# Designing a nanobody against CEPU-1

The starting design is a 126-residue nanobody that sits on protein CEPU-1, from Trichonephila, mainly through its CDR3 loop.

Target sequence (possibly a single domain): MYCKKMEHALKRQQNFQVPFFAETASNLTVAEGRTATLPCVVENLGNYRLAWIHKDRHNLLTLHDQVITRNPRISIHHNNYRSWWLEIKDVKLEDSGHYMCQINTAPMISQTRHLEVVGNV

Starting nanobody: EVQLQASGGGLVQAGGSLRLSCAASGRTSGVYSMAWFRQAPGKEREFVTAISLSGGRTSYTDSVKGRFTISRDNAKNTVYLEMNSLKPEDTAVYYCATQNFSSDDWPVFEAFLQYWGQGTQVTVSS

Modelled complex:
Amino acid sequence: MYCKKMEHALKRQQNFQVPFFAETASNLTVAEGRTATLPCVVENLGNYRLAWIHKDRHNLLTLHDQVITRNPRISIHHNNYRSWWLEIKDVKLEDSGHYMCQINTAPMISQTRHLEVVGNV
Amino acid sequence: EVQLQASGGGLVQAGGSLRLSCAASGRTSGVYSMAWFRQAPGKEREFVTAISLSGGRTSYTDSVKGRFTISRDNAKNTVYLEMNSLKPEDTAVYYCATQNFSSDDWPVFEAFLQYWGQGTQVTVSS
């Protein structure tokens, strides 16, 4: 299904500053069963949209403030559209992989983090 | 990177049919959902139809439902648009586009369509 609201909002972008990532990406290691929190800090987001993508599986997790994936353990949060974080509750070993935060600039920009989920001993 | 080649346009009488193709080349492992857009002279580009990577999810704008059919052949990295019962208002340049991720509930997100073809002209005379 095509979402016209999102398209309309993006076409009204008129700012003179472009988005950029305020921090470098760092990898994370999280114990199985805990919560993983993957940050993405963006300046000048404006009317651009932010997406989280599981890069290894090539699937969209979230689009802006909406959770797209049917995985009930995933949520998306932000503070004033600047500090964003993808949250994965009760992480499992299969959650390990590369997670990409992408902004729909032209050309698009992205930051990728590796999440390593380790077993409890 | 991915290159998209749209073809199959032409001049046709109202009520006629055309079949468009969009062939992907280059790093086609990054080609997931694909969509067709069209732009008539003096108008904004508009969504026509989209198809998921699996082909199991399709979406159509209301004005083409029942007349247009999207399909894909992943072995050839090609998407087809079968256009039947064509009307003069279908006259436009038709563009294909793709995004580098999949979604089962929303086959495409226009703002995240990364690769676009050059388009193929469809002209429907009355």
């Amino acid at each position: 299904m095509y979402c016209k609201k999102m398209e309309h909002a993006l076409k009204r972008q008129q700012n003179f500053q472009v988005p950029f990532f305020a921090e470098t990406a760092s990898n994370l290691t999280v114990a199985e069963g805990r919560t993983a929190t993957l940050p993405c800090v963006v300046e000048n987001l404006g009317n651009y949209r932010l997406a989280w993508i599981h890069k290894d599986r090539h699937n969209l997790l979230t689009l802006h403030d909406q959770v797209i994936t049917r995985n009930p353990r995933i949520s998306i949060h932000h503070n004033n559209y600047r500090s964003w974080w993808l949250e994965i509750k009760d992480v499992k070993l299969e959650d390990s992989g590369h997670y990409m935060c992408q902004i729909n600039t032209a050309p698009m920009i992205s930051q990728t983090r590796h999440l390593e989920v380790v077993g409890n001993v | 990177e991915v290159q998209l080649q749209a073809s199959g346009g032409g001049l046709v009488q109202a009520g006629g049919s055309l079949r468009l193709s969009c062939a992907a080349s280059g790093r086609t492992s990054g080609v997931y959902s694909m969509a067709w857009f069209r732009q008539a002279p003096g108008k904004e580009r508009e969504f026509v139809t989209a198809i998921s990577l699996s082909g199991g999810r399709t979406s159509y704008t209301d004005s083409v439902k029942g007349r247009f059919t999207i399909s894909r052949d992943n072995a050839k990295n090609t998407v087809y648009l079968e256009m039947n019962s064509l009307k003069p208002e279908d006259t436009a340049v038709y563009y294909c586009a793709t995004q580098n991720f999949s979604s089962d509930d929303w086959p495409v997100f226009e703002a995240f369509l990364q690769y676009w073809g050059q388009g193929t002209q469809v002209t429907v005379s009355s």

Numbering is sequential along each chain, not by an antibody scheme. In CDR3, the binder's Ser102 pairs backbone to backbone with a target strand, Phe101, Phe109 and Phe112 lie against neighbouring side chains, and Asp105 meets the target's Arg70. From CDR1, Tyr32 reaches the target's His58.

All structures and binding effects here are computed, and however plausible, none has been measured. Each trial makes substitutions in the parent, the best binder so far.

## Trial 1

Problem: Phe109 rests on the target's Leu60 and Leu63. What happens with leucine in its place?

Solution: The modelled interface deteriorates. Leucine keeps Leu63 but loses Leu60, probably because it is too small to span both.

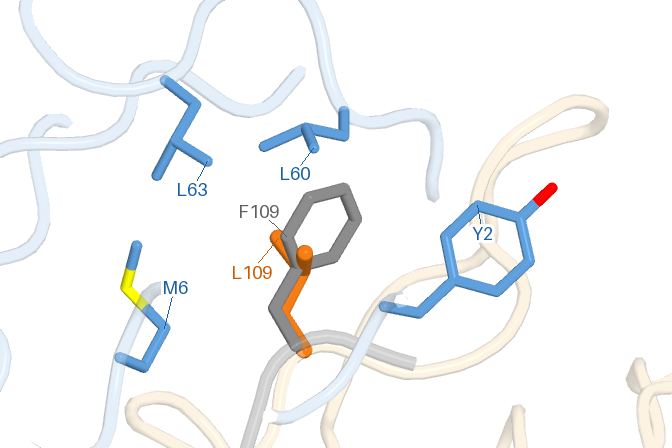
Leucine (orange) in place of Phe109 (gray), with target residues including Leu60 and Leu63 in blue. In every panel, a dashed line is a polar contact in that particular model; only those that persist from model to model count as bonds in the text.

## Trial 2

Problem: Ser102 makes backbone hydrogen bonds with the target's His58 and Leu60, while Ala111 grazes its Asn104 and Met108. How do asparagine in place of Ser102 and aspartate in place of Ala111 fare?

Solution: The pair is predicted to improve binding and becomes the parent. Asn102 keeps the backbone pairing. Asp111 adds a salt bridge to the target's Arg49, plus backbone and side-chain hydrogen bonds to Asn104. These polar contacts may help, though this trial cannot separate the substitutions.

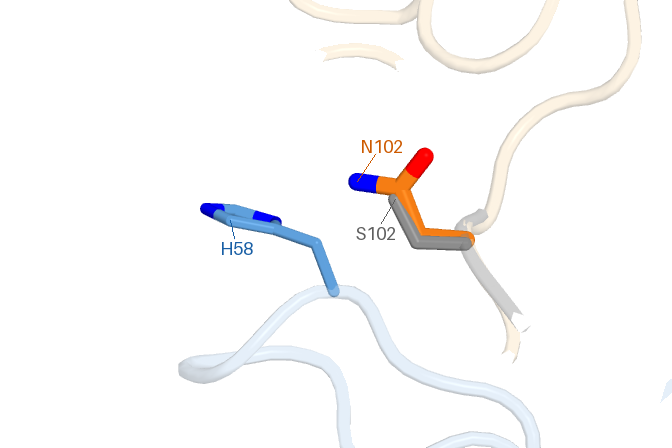
Asparagine in place of Ser102, beside the target's His58.

## Trial 3

Problem: Asp105 forms a salt bridge with the target's Arg70. What does tyrosine do in its place?

Solution: It scores below the parent. Tyrosine lies against Ile68 and Arg70 and hydrogen-bonds to the latter, which apparently cannot replace the charge pairing. The binder's Phe109 also loses contact with Ile68, and Asp111 a hydrogen bond to Asn104.

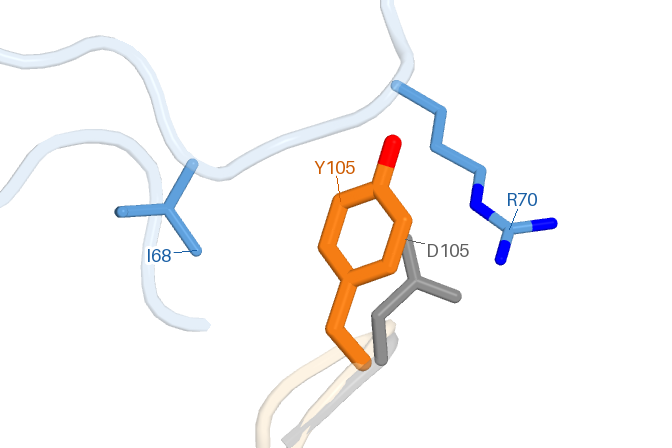
Tyrosine in place of Asp105, with the target's Ile68 and Arg70.

## Trial 4

Problem: Tyr32 both leans on and hydrogen-bonds to the target's His58. What follows from isoleucine in its place?

Solution: The calculation favors it, making it the new parent. Isoleucine keeps only the packing, while the binder's Asn100 gains a hydrogen bond to the target's Gln102. The smaller side chain may let CDR3 settle better.

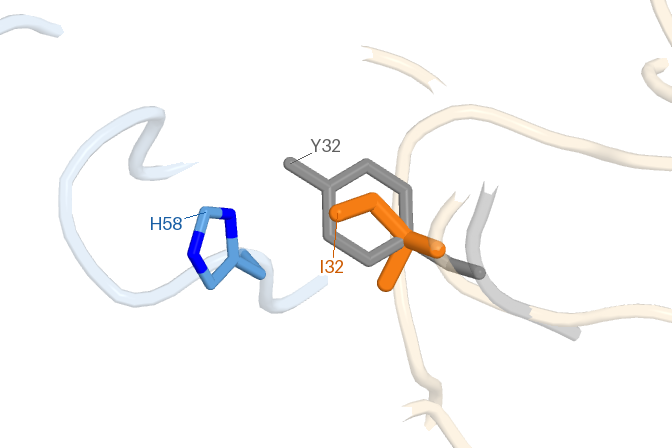
Isoleucine in place of Tyr32, next to the target's His58.

## Trial 5

Problem: Phe112 nestles among the target's Arg49, Ala51, Leu63, Gln102, Asn104 and Met108. How does histidine fare in its place?

Solution: It is expected to be a much weaker binder, and no reliable pose emerges. A smaller, more polar ring probably fills this site poorly.

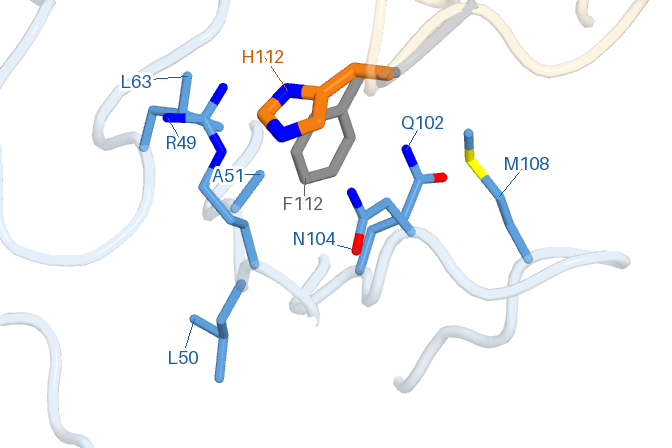
Histidine in place of Phe112, overlaid on the parent's pose, near the target's Ala51, Leu63 and Met108.

## Trial 6

Problem: Phe101 covers the target's Ile53 and Leu60, and Asp105 pairs with Arg70. What about proline in place of Phe101 and glutamate in place of Asp105?

Solution: The variant scores far below the parent and cannot be placed confidently. Proline removes an aromatic ring and constrains the backbone, while glutamate carries the charge farther out. Either could be responsible.

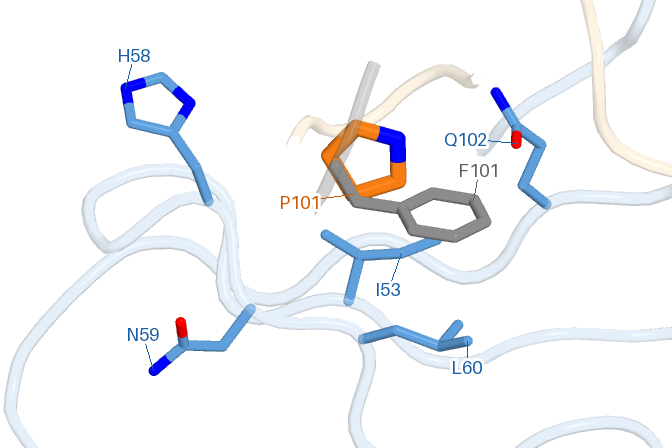
Proline in place of Phe101, with the target's Ile53 and Leu60.

## Trial 7

Problem: Asp105 pairs with the target's Arg70, and Phe112 fills the site around Ala51 and Leu63. What happens with tryptophan in place of Asp105 and tyrosine in place of Phe112?

Solution: The calculation strongly disfavors the pair. The nanobody adopts a different pose, with Trp105 against Arg49, Ala51, Leu63 and Asn104, and Tyr112 on Leu60. Tryptophan takes over much of phenylalanine's site, suggesting that the site attracts aromatic rings, but neither substitution can be blamed alone.

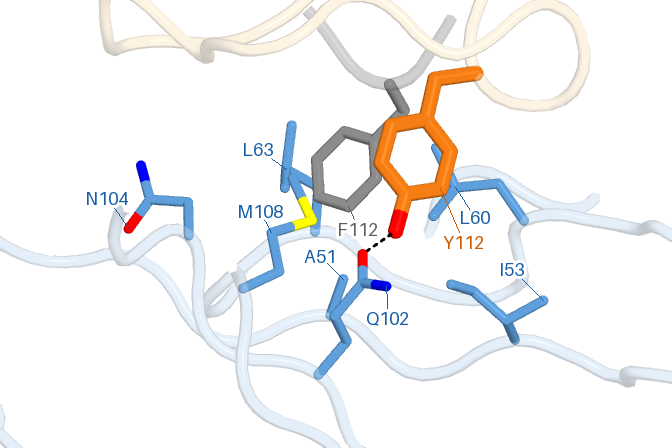
Tyrosine in place of Phe112, with the target's Ala51, Leu60 and Leu63.

## Trial 8

Problem: Asn102 pairs with the target's backbone at His58 and Leu60, and Phe112 sits by Ala51 and Leu63. How do isoleucine in place of Asn102 and tyrosine in place of Phe112 fare?

Solution: Together they are predicted to impair binding severely, leaving the pose uncertain. The added hydroxyl may crowd the phenylalanine site, or isoleucine may disturb the pairing.

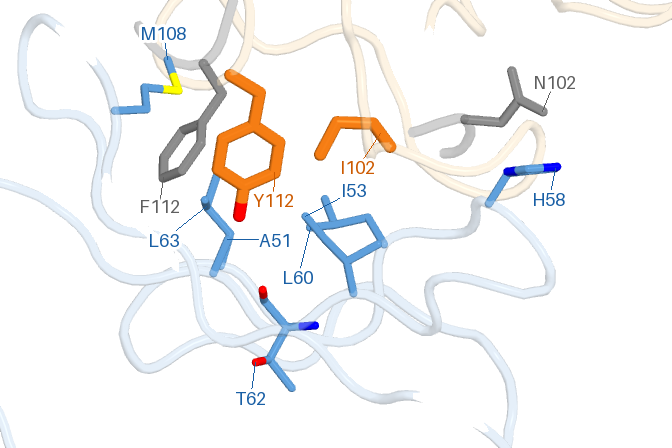
Tyrosine in place of Phe112 and isoleucine in place of Asn102, overlaid on the parent's pose, with the target's His58, Leu60 and Leu63.

## Trial 9

Problem: Asp111 engages the target's Arg49 and Asn104. What does arginine do in its place?

Solution: The modelled interface deteriorates sharply, with no dependable pose. A long, positive side chain facing Arg49 is probably repelled.

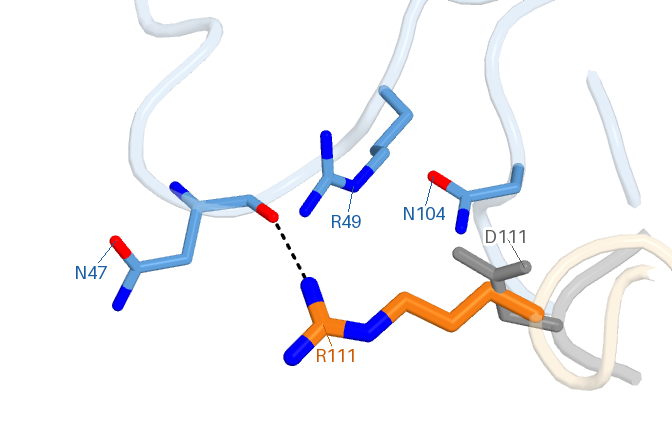
Arginine in place of Asp111, with the target's Arg49 and Asn104.

## Trial 10

Problem: What about glutamine in place of Asp111, the partner of the target's Arg49 and Asn104?

Solution: It scores about level with the parent, which is retained. Only the backbone hydrogen bond to Asn104 remains, so the salt bridge seems dispensable: a neutral polar residue also serves.

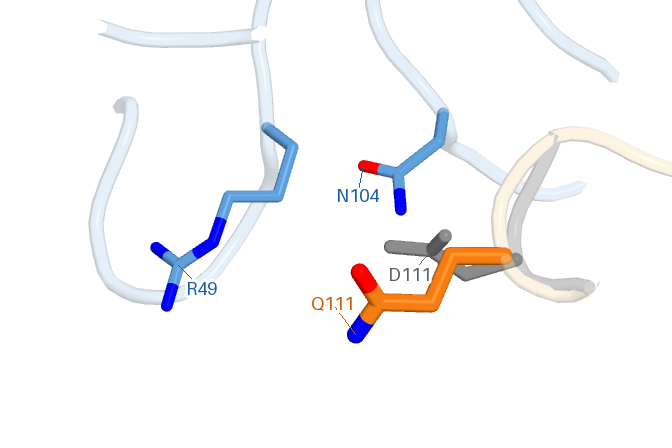
Glutamine in place of Asp111, with the target's Arg49 and Asn104.

## Trial 11

Problem: Asn102 meets the target's His58 and Leu60 through its backbone. What follows from leucine in its place?

Solution: A much weaker binder is expected. The backbone bonds survive, so the contacts do not explain the drop. Perhaps a hydrophobic side chain suits this part of the loop poorly.

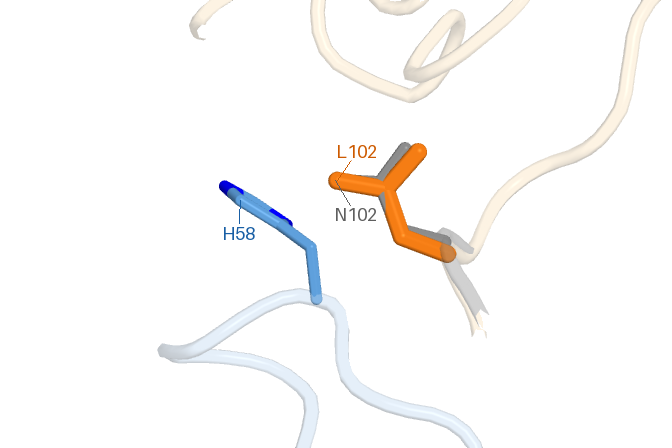
Leucine in place of Asn102, beside the target's His58.

## Trial 12

Problem: Phe112 touches the target's Ala51, Leu63, Met108 and their polar neighbours. How does leucine fare in its place?

Solution: It scores far below the parent, without a trustworthy pose. Hydrophobicity alone seems insufficient, and the site probably needs phenylalanine's broad, flat ring.

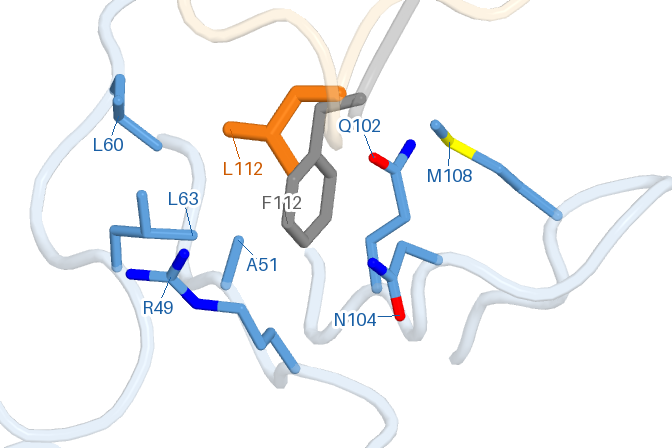
Leucine in place of Phe112, with the target's Ala51, Leu63 and Met108.

## Trial 13

Problem: Ile32 rests on the target's His58, and Phe112 lies between Arg49, Leu63 and Met108. What happens with glutamine in place of Ile32 and serine in place of Phe112?

Solution: The pair is heavily disfavored by the calculation, which finds no convincing pose. Serine would leave the ring's site largely empty, consistent with earlier trials, but glutamine's share is unknown.

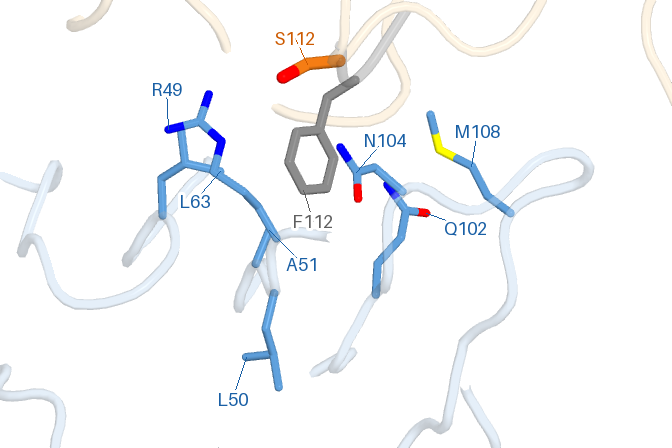
Serine in place of Phe112, overlaid on the parent's pose, near the target's Arg49, Leu63 and Met108.

## Trial 14

Problem: Ile32 contacts the target's His58, and Gln114 its Met108. What about tyrosine in place of Ile32 and leucine in place of Gln114?

Solution: The modelled interface deteriorates greatly. Leu114 still meets Met108, but Tyr32 only brushes His58. The binder's Asp104 loses its contacts with Arg70, and Asp111 its backbone bond to the target's Asn104. Undoing trial 4 probably contributes, though leucine may too.

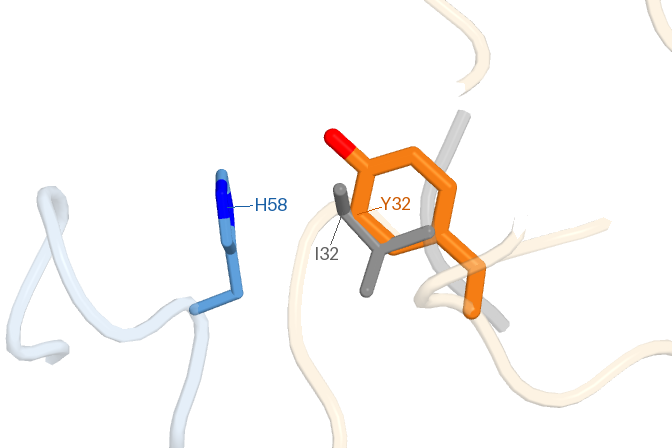
Tyrosine in place of Ile32, next to the target's His58.

## Trial 15

Problem: Asn102 pairs with the backbone of the target's His58 and Leu60. What does serine do in its place?

Solution: Predicted binding is essentially unchanged, and the parent stays. Serine keeps the pairing and adds a hydrogen bond to His58's backbone, while the binder's Asp104 loses Arg70. This reversal suggests that Asp111 supplied the gain in trial 2.

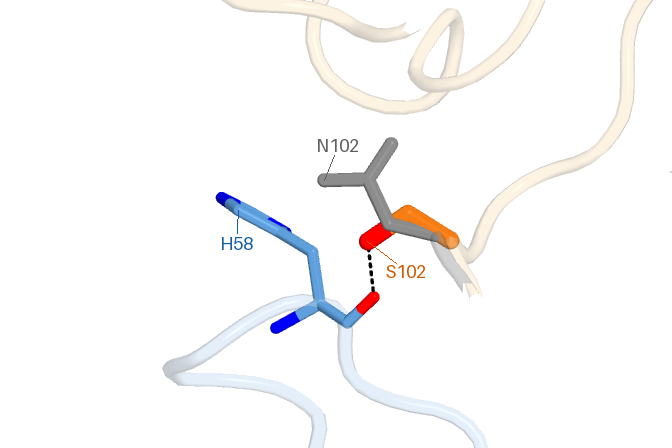
Serine in place of Asn102, beside the target's His58.

## Trial 16

Problem: Phe101 lies on the target's Ile53 and Leu60. How does tyrosine fare in its place?

Solution: It is predicted to impair binding. Tyrosine keeps both contacts and adds Asn59, but the binder's Asn102 loses its backbone bond with Leu60, and Asp104 its hold on Arg70. Accommodating the hydroxyl may shift the loop.

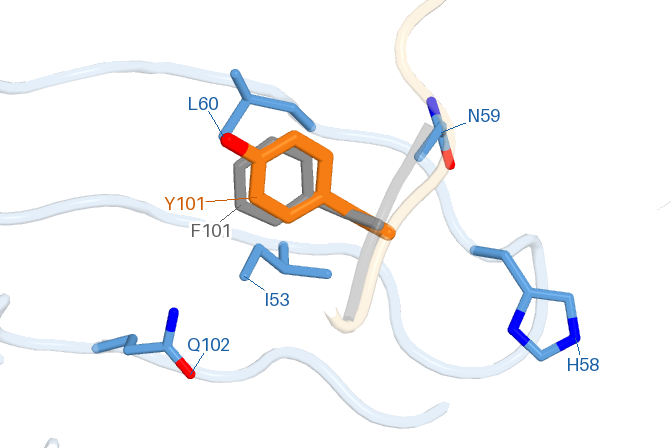
Tyrosine in place of Phe101, with the target's Ile53, Asn59 and Leu60.

## Trial 17

Problem: The binder's Asp104 leans on the target's Arg70 and hydrogen-bonds to its backbone. What follows from proline in its place?

Solution: The modelled interface improves, and the substitution is kept. Proline trades those contacts for packing against Ile68. Its ring suits that nonpolar side chain and may also stiffen the loop.

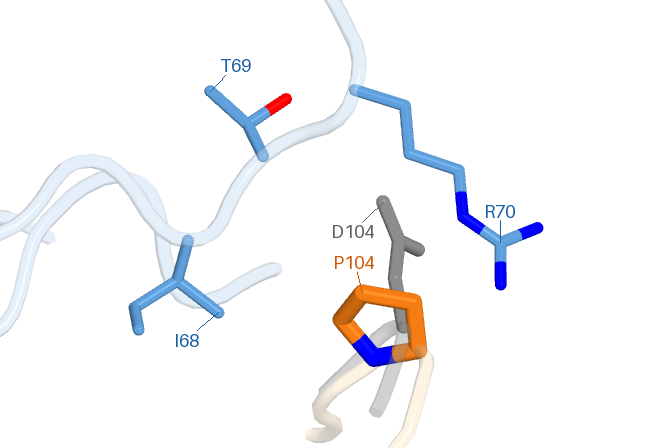
Proline in place of Asp104, with the target's Ile68, Thr69 and Arg70.

## What the target wants

The best design carries Ile32, Asn102, Pro104 and Asp111. It scores far above the start, with a confidently predicted interface.

Final nanobody: EVQLQASGGGLVQAGGSLRLSCAASGRTSGVISMAWFRQAPGKEREFVTAISLSGGRTSYTDSVKGRFTISRDNAKNTVYLEMNSLKPEDTAVYYCATQNFNSPDWPVFEDFLQYWGQGTQVTVSS

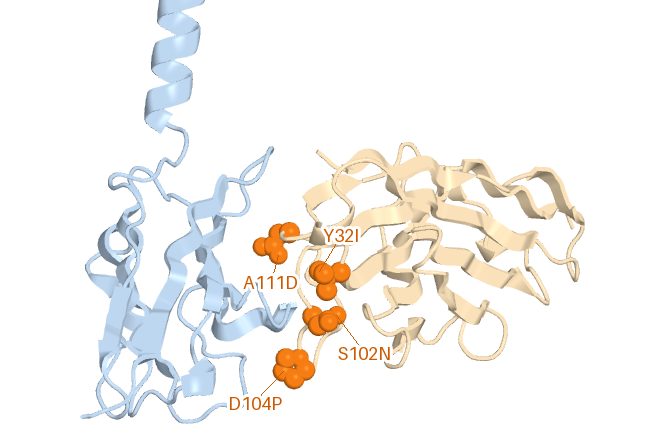
The final complex, with the target pale blue, the binder pale orange and side chains differing from the start as orange spheres.

The predictions favor phenylalanine at binder positions 101, 109 and especially 112, covering the target's surface around Ala51, Ile53, Leu60, Leu63 and Met108. They also favor small, polar asparagine or serine at 102, where the backbones pair, and aspartate at 105, facing Arg70. Position 111, by the target's Arg49 and Asn104, takes aspartate or glutamine. Isoleucine at 32 and proline at 104 supply compact packing against His58 and Ile68.

The calculations argue against replacing any of these phenylalanines, putting a bulky hydrophobic residue at 102, trading the charge at 105 for an aromatic ring, or placing arginine opposite the target's Arg49.